# Nanobody mutations against a glutaredoxin

The target is glutaredoxin from Marinococcus luteus.

Target sequence: MVTLYTIDGCQDCWHWREMLEKNHISFREKNLFTDKQAVNDLLASIGEVKAPVLLCRKKQIPLSSVLASHC

Starting nanobody, numbered sequentially along the chain: QVQLQESGGGLVQAGGSLRLSCAASEHLSEFDTMGWFRQAPGKEREFVAAIASLLRMTYYADSVKGRFTISRDNAKRTQYLQMSSLKPEDTAVYYCAAGKGLGDPRYPEPYDYWGQGTQVTVSS

Predicted structure:
Amino acid sequence: MVTLYTIDGCQDCWHWREMLEKNHISFREKNLFTDKQAVNDLLASIGEVKAPVLLCRKKQIPLSSVLASHC
Amino acid sequence: QVQLQESGGGLVQAGGSLRLSCAASEHLSEFDTMGWFRQAPGKEREFVAAIASLLRMTYYADSVKGRFTISRDNAKRTQYLQMSSLKPEDTAVYYCAAGKGLGDPRYPEPYDYWGQGTQVTVSS
């Protein structure tokens, strides 16, 4: 399961979501403004908070790898 | 007990500049979000600018982009709002705010602490 991390008002977040949906990728979305666990997920996995980010099994993965179904 | 104290307001002619200061009783690293709101007579309080420290993002209201710059000096526990190219419509009481909660910094909800306000008056 891939998780997309987003914030409100983020154009790149919208673009990534659109690309995932267009390519029929199953994913979970967590919003960093409303979910403390999402903040903790990113700090634990990559040591910083930013958006957008894709995690697969707690590892950051590029959008291109996710679109190729490599998660 | 967190305290915020604004200073630097005053009367200035249109086109002029002012720098507002907000001194905090705690280190600025204690806040996830710190920013400025303003309220003109008869109007609702509106967002001006904020720093979201954890996200490393800076936010500005559309009405002030390019004219106002928010910054901070951690050693002095002070946040600044540099205001340039001031217009009469910038006339308001400016409030410093800081918060430790999650939320969109462009709205009041994430801010737990507010200063008393400092008056900025821009004459034509």
């Amino acid at each position: 399961m891939v998780t997309l991390y987003t914030i409100d008002g983020c154009q790149d977040c919208w673009h990534w979501r659109e690309m995932l949906e267009k390519n029929h990728i199953s994913f979970r979305e967590k919003n960093l403004f409303t979910d403390k666990q999402a903040v903790n997920d990113l700090l634990a996995s990559i040591g910083e908070v930013k958006a957008p980010v894709l995690l697969c099994r707690k590892k950051q993965i590029p959008l291109s790898s996710v679109l190729a179904s490599h998660c | 007990q967190v305290q915020l104290q604004e200073s630097g307001g005053g009367l200035v002619q249109a086109g002029g500049s002012l720098r507002l200061s907000c001194a905090a009783s705690e280190h600025l690293s204690e806040f996830d979000t710190m920013g400025w709101f303003r309220q003109a007579p008869g109007k609702e309080r509106e967002f001006v600018a904020a720093i979201a420290s954890l996200l490393r993002m800076t936010y500005y209201a559309d009405s002030v982009k390019g004219r106002f710059t928010i910054s901070r000096d951690n050693a002095k526990r002070t946040q600044y709002l540099q205001m340039s190219s001031l217009k009469p419509e910038d006339t308001a009481v400016y409030y410093c705010a800081a918060g430790k909660g999650l939320g969109d910094p462009r709205y009041p909800e994430p801010y737990d602490y507010w200063g008393q306000g400092t008056q900025v008056t821009v004459s034509s």

All structures and effects here come from a prediction model rather than from measurement, and real binding may differ.

## L102W

The first mutant puts tryptophan at the nanobody's L102, a CDR3 residue that rests against K36 and V39 in a helix of the target.

It scores below the starting design, which remains the incumbent. The model cannot place the mutant on the target with confidence, so there are no new contacts to interpret. The rigid indole ring may be too bulky for the space leucine occupies.

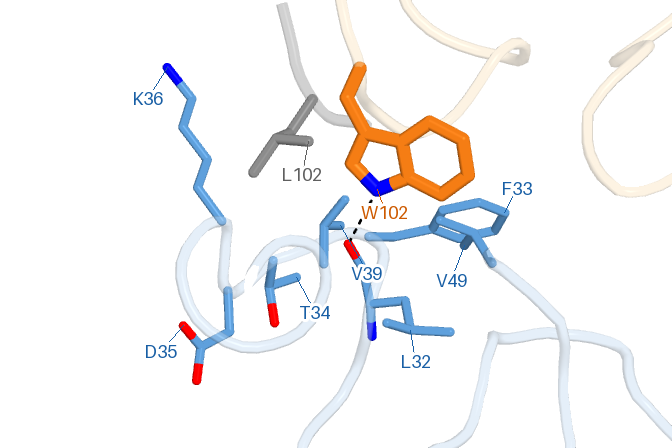
L102W near target residues L32, F33, K36 and V39, with the old side chain in gray, the new one in orange and the target's residues in blue. In every panel, a dashed line is a polar contact in that particular model; the description keeps to bonds found in a majority of the models.

## L102I

The same leucine, lying against the target's K36 and V39, now becomes its isomer isoleucine.

Predicted binding is about unchanged, and the incumbent stays. I102 keeps the contact with V39 but loses the one with K36. An aliphatic side chain of the same size seems to do the job about equally well.

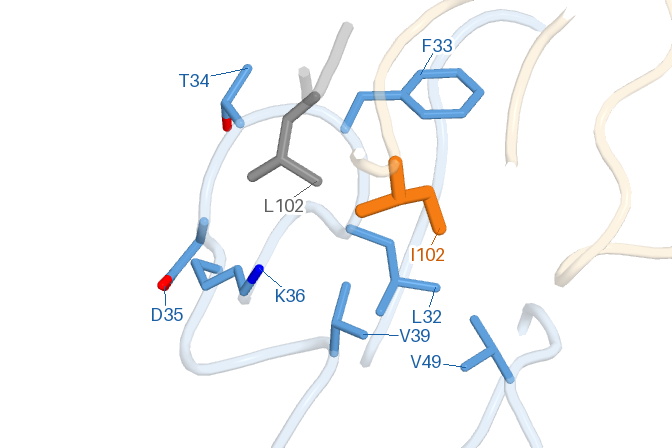
L102I beside the target's L32, F33, K36 and V39.

## L54M

In CDR2, L54 makes a hydrophobic contact with the target's loop residue V49. This mutant replaces it with methionine.

The result is a predicted gain, and L54M becomes the incumbent. M54 still touches V49, while over in CDR3, L102 picks up a contact with the target's L32. Methionine is longer and more flexible than leucine, which may let the whole nanobody settle a little differently.

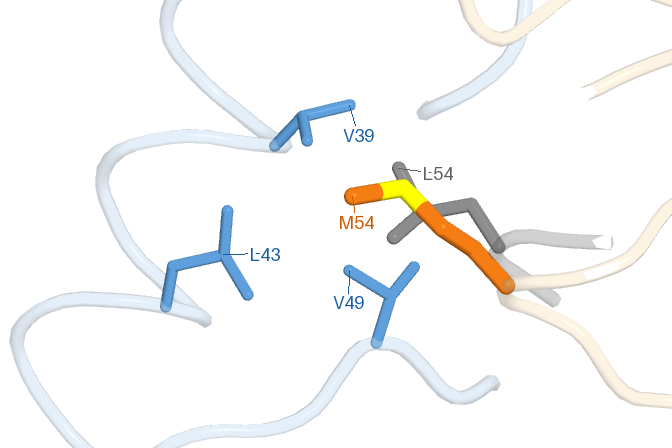
L54M with target residues V39, L43 and V49.

## M54I/G103E

Isoleucine replaces M54, which lies against the target's V49, and glutamate replaces G103 in CDR3. That glycine formed a backbone hydrogen bond with the target's F33 in the starting design, but only grazes it in the incumbent.

The pair scores far below the incumbent and has no reliable placement. Isoleucine branches close to the backbone and lacks methionine's reach, while glutamate brings a charge next to an aromatic ring. Either could be responsible.

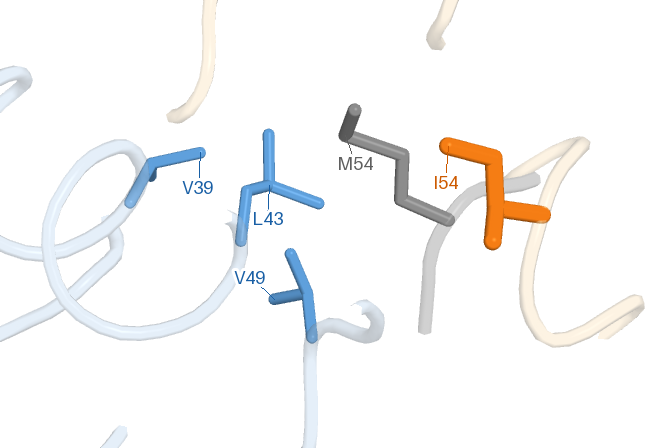
M54I near the target's V39, L43 and V49, with the mutant laid onto the earlier design's pose.

## L102V

In the incumbent, the nanobody's L102 leans on the target's L32 and F33. Valine shortens this side chain by one carbon.

The mutant is predicted to bind far worse, and the model finds no convincing way to dock it. In this background, valine may be too short to maintain the hydrophobic contacts that leucine provides.

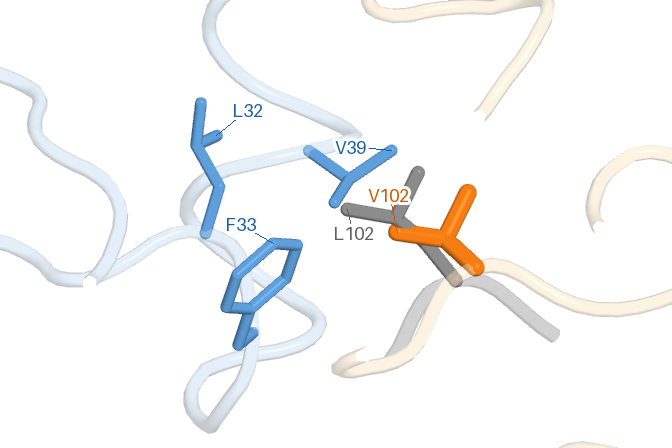
L102V alongside L32, F33 and V39 of the target.

## P105I/R106N

Two CDR3 neighbors change together. P105, which sits against the target's F33, becomes isoleucine, and R106, which only brushes the target's D8 and G9, becomes asparagine.

A large predicted loss follows, with the binding position left uncertain. The mutant gives up both proline's restraint on the backbone and a positive charge near the acidic D8. Both are plausible costs, but this comparison cannot separate them.

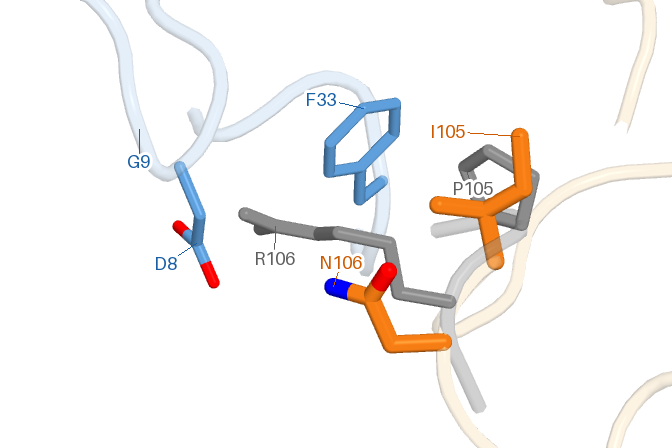
P105I/R106N laid onto the earlier design's pose, with the target's D8, G9 and F33.

## P105W

Here the nanobody's P105 changes alone, offering tryptophan to the target's F33 in place of the proline ring.

By the model, this mutant is much less likely to bind, and its placement is unreliable. Aromatic rings often pair well, but tryptophan is far larger than proline and leaves the backbone freer. Proline probably helps shape CDR3 as well as touching F33.

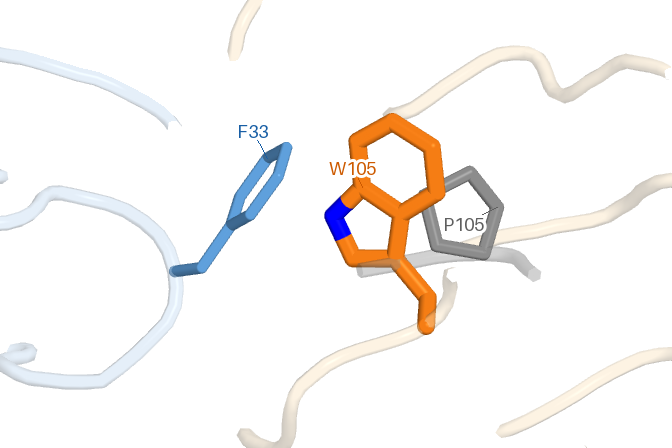
P105W next to the target's F33.

## D104H

The nanobody's D104, in CDR3, contacts the target's F33 and sits close to its D8, putting like charges together. Histidine removes the nanobody's negative charge at this spot.

The mutant scores far below the incumbent, with no dependable model of the complex. Any relief from repulsion seems to be outweighed, perhaps because aspartate supports the loop's conformation or because the ring fits poorly.

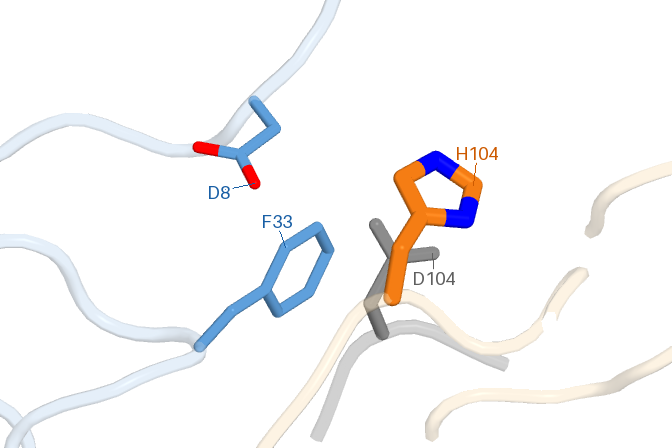
D104H with D8 and F33 of the target.

## R106K

Lysine replaces the nanobody's R106, keeping a positive charge at a position that lightly touches the target's D8 and G9.

The model predicts a loss and cannot settle on a binding position. Charge alone appears insufficient. Arginine's longer reach or its hydrogen-bonding guanidinium group may matter, although such faint contacts do not explain the result.

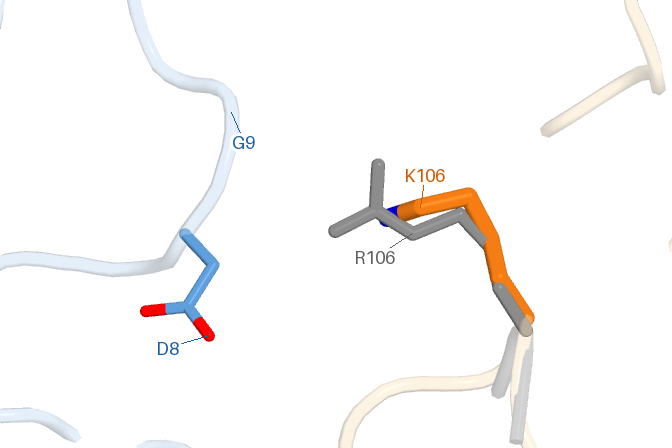
R106K near target residues D8 and G9.

## G101E/L102V

Glutamate replaces CDR3's G101, which just reaches the target's K36. Next door, valine again replaces L102, which rests on the target's L32 and F33.

This mutant is predicted to bind better, and both mutations enter the incumbent. E101 lies along K36 and forms a salt bridge with it, while V102 contacts V39 instead of L32 and F33.

L102V alone was a large predicted loss in the same background, so adding G101E makes the difference. The salt bridge may anchor the loop where a shorter side chain can meet V39. G101E is not tested alone, so whether valine helps or is merely tolerated remains open.

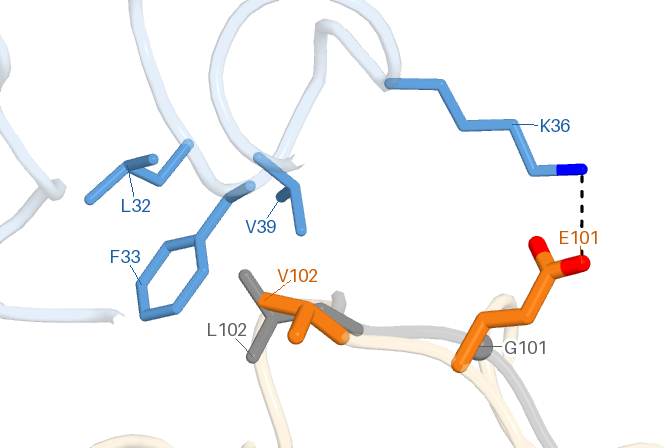
G101E/L102V with the target's L32, F33, K36 and V39.

## G103V

The nanobody's G103 makes only marginal contact with the target's F33. Valine adds a small, branched, nonpolar side chain.

The mutant scores above the incumbent and takes its place, carrying L54M/G101E/L102V/G103V forward. V103 still only grazes F33, so the contacts do not account for the gain. One possibility is that replacing flexible glycine steadies CDR3 in a useful shape.

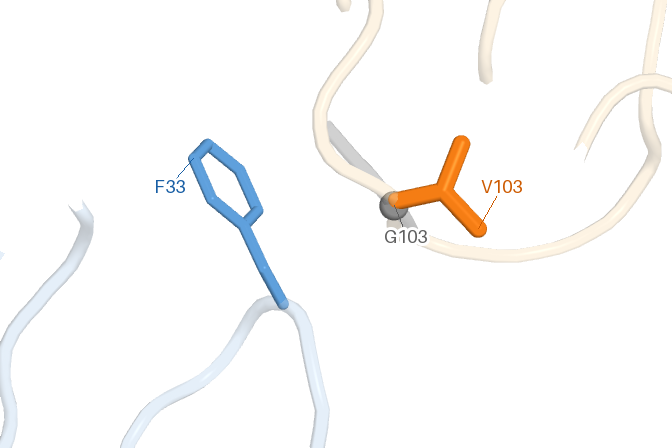
G103V beside F33 of the target.

## M54T/R106S

By now the nanobody's M54 reaches the target's helix residue L43 as well as V49. It becomes threonine, while R106, at the fringe of the target's D8 and G9, becomes serine.

Together they produce a large predicted loss and an uncertain placement. Threonine is probably too short and polar to span L43 and V49, and serine has neither arginine's length nor its charge. This mutant alone cannot show which matters more.

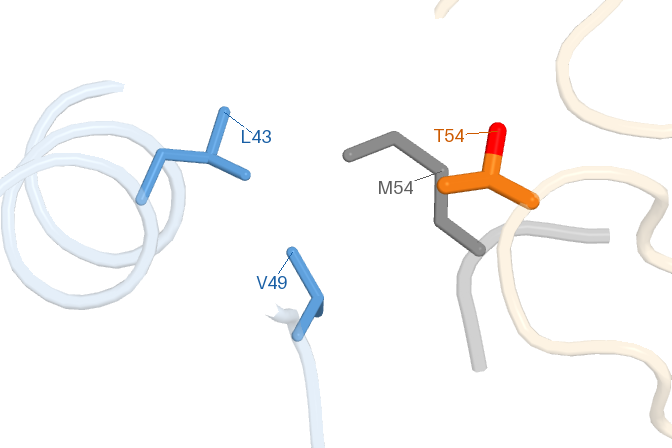
M54T near the target's L43 and V49, with the mutant laid onto the earlier design's pose.

## R106S

Serine now replaces only R106, the nanobody's light contact with the target's D8 and G9, while M54 stays.

This mutant too is predicted to bind far worse and cannot be docked with confidence. R106S is therefore enough to cause a large loss, leaving the effect of M54T unknown. Since lysine also scored below arginine, R106 may have a specific role in loop structure or electrostatics that its contacts understate.

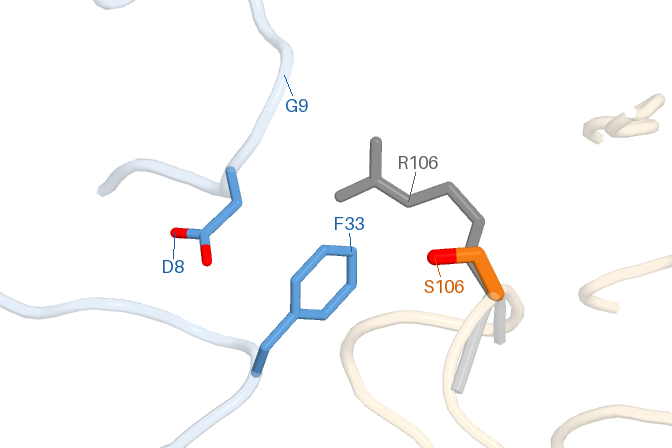
R106S laid onto the earlier design's pose, near the target's D8, G9 and F33.

## L55Y/V102H

In CDR2, L55 nestles among the target's loop residues I7, F33, V49 and K50. It becomes tyrosine, and V102, which touches the target's V39, becomes histidine.

The model rates this mutant much less likely to bind and gives it no trustworthy position. Both mutations put a larger, more polar ring where an aliphatic side chain met a nonpolar surface. Crowding at either site could explain the loss.

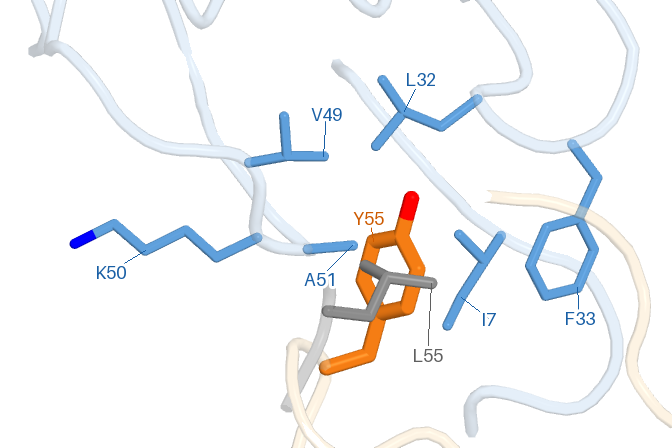
L55Y among target residues I7, L32, F33, V49 and K50.

## L55T

Threonine alone replaces the nanobody's L55, which is surrounded by the target's I7, F33, V49 and K50.

The outcome is a large predicted loss, again without a well-defined complex. Threonine is shorter and carries a hydroxyl group, so it would likely underfill this mostly hydrophobic hollow and bury a polar atom.

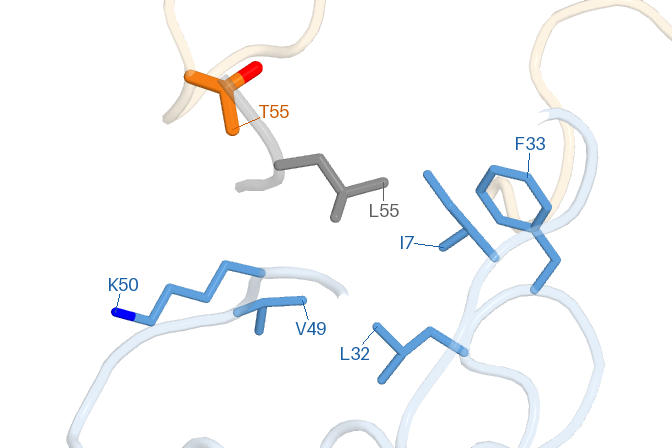
L55T laid onto the earlier design's pose, with the target's I7, L32, F33, V49 and K50.

## L55I/Y59W

Isoleucine takes over from L55 amid the target's I7, F33, V49 and K50. Also in CDR2, tryptophan replaces Y59, which skims the target's I7 and F33.

The pair scores far below the incumbent. I55 keeps I7, F33 and V49 but loses K50, and the nanobody's M54 loses L43. W59 and V102 both come to rest against the target's F33. The shifts suggest that the nanobody is reseated less favorably, though neither mutation can be singled out. New contacts do not guarantee a better fit.

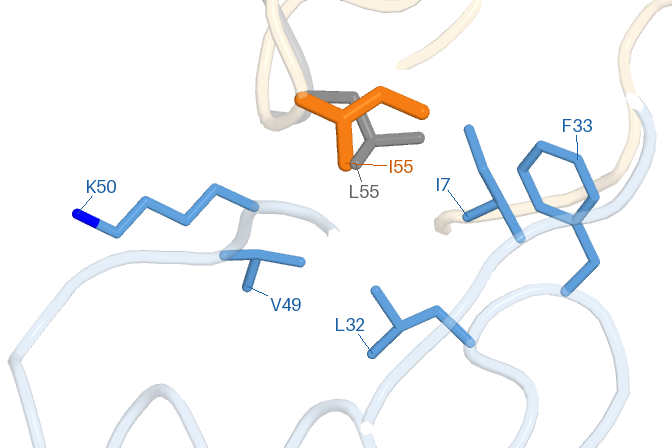
L55I with I7, L32, F33, V49 and K50 of the target.

## D104V

The nanobody's D104 still lies against the target's F33 and near the like charge of D8. Valine offers an uncharged, hydrophobic alternative.

It is predicted to bind far worse, and the model is unsure where it sits. As with histidine, removing the apparent repulsion brings no net benefit. Aspartate's shape or polar interactions may be needed to organize the loop.

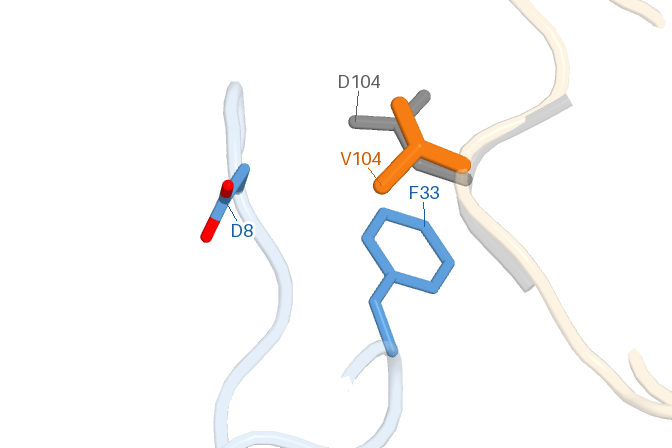
D104V laid onto the earlier design's pose, beside the target's D8 and F33.

## D104N

Asparagine replaces the nanobody's D104, keeping nearly the same shape against the target's F33 while removing the charge near D8.

The mutant scores below the incumbent, though by less than D104V did. N104 retains the F33 contact, the like-charge pairing disappears, and the nanobody's V102 also touches F33. These contacts do not explain the loss. Taken together, the three substitutions suggest that both aspartate's shape and its carboxylate contribute.

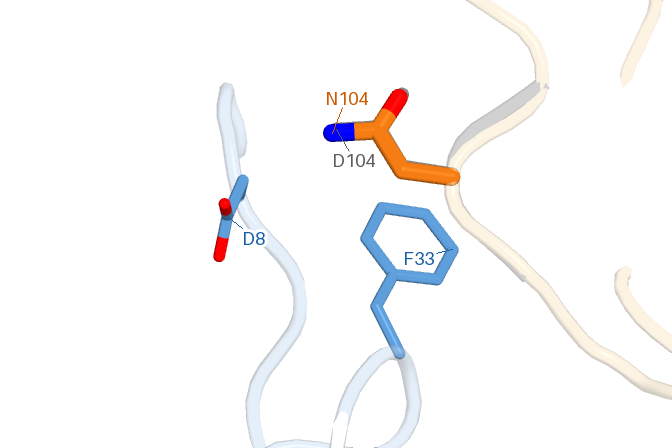
D104N with target residues D8 and F33.

## The final design

The best design overall is L54M/G101E/L102V/G103V. It scores far above the starting nanobody, and its interface is predicted with confidence.

Final sequence: QVQLQESGGGLVQAGGSLRLSCAASEHLSEFDTMGWFRQAPGKEREFVAAIASMLRMTYYADSVKGRFTISRDNAKRTQYLQMSSLKPEDTAVYYCAAGKEVVDPRYPEPYDYWGQGTQVTVSS

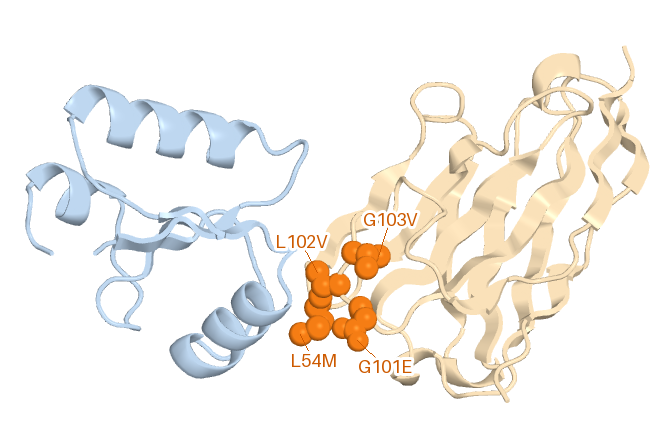
The whole final complex, with the target in pale blue, the nanobody in pale orange and the side chains that differ from the start as orange spheres.

## What this target wants from a binder

The predictions favor aliphatic side chains of the right shape on the target's hydrophobic surface. In the nanobody's CDR2, flexible M54 spans the target's L43 and V49, L55 fits among I7, F33, V49 and K50, and M57 touches I7. In CDR3, V102 meets the target's V39, while D104 and P105 lie against F33.

Complementary charges accompany this patch. The nanobody's E101 forms a salt bridge with the target's K36, and its R56 forms one with E48, although R56 and M57 are never varied. Valine at 102 is favored only in the company of E101, and valine is preferred to glycine at 103 despite making little contact.

The predictions argue against bulky rings at nanobody positions 102 and 105 and against a small polar residue at 55. They also favor leaving D104, P105 and R106 intact, since every mutant that alters them scores below its incumbent, even when it removes an apparent charge clash or changes a residue that hardly meets the target.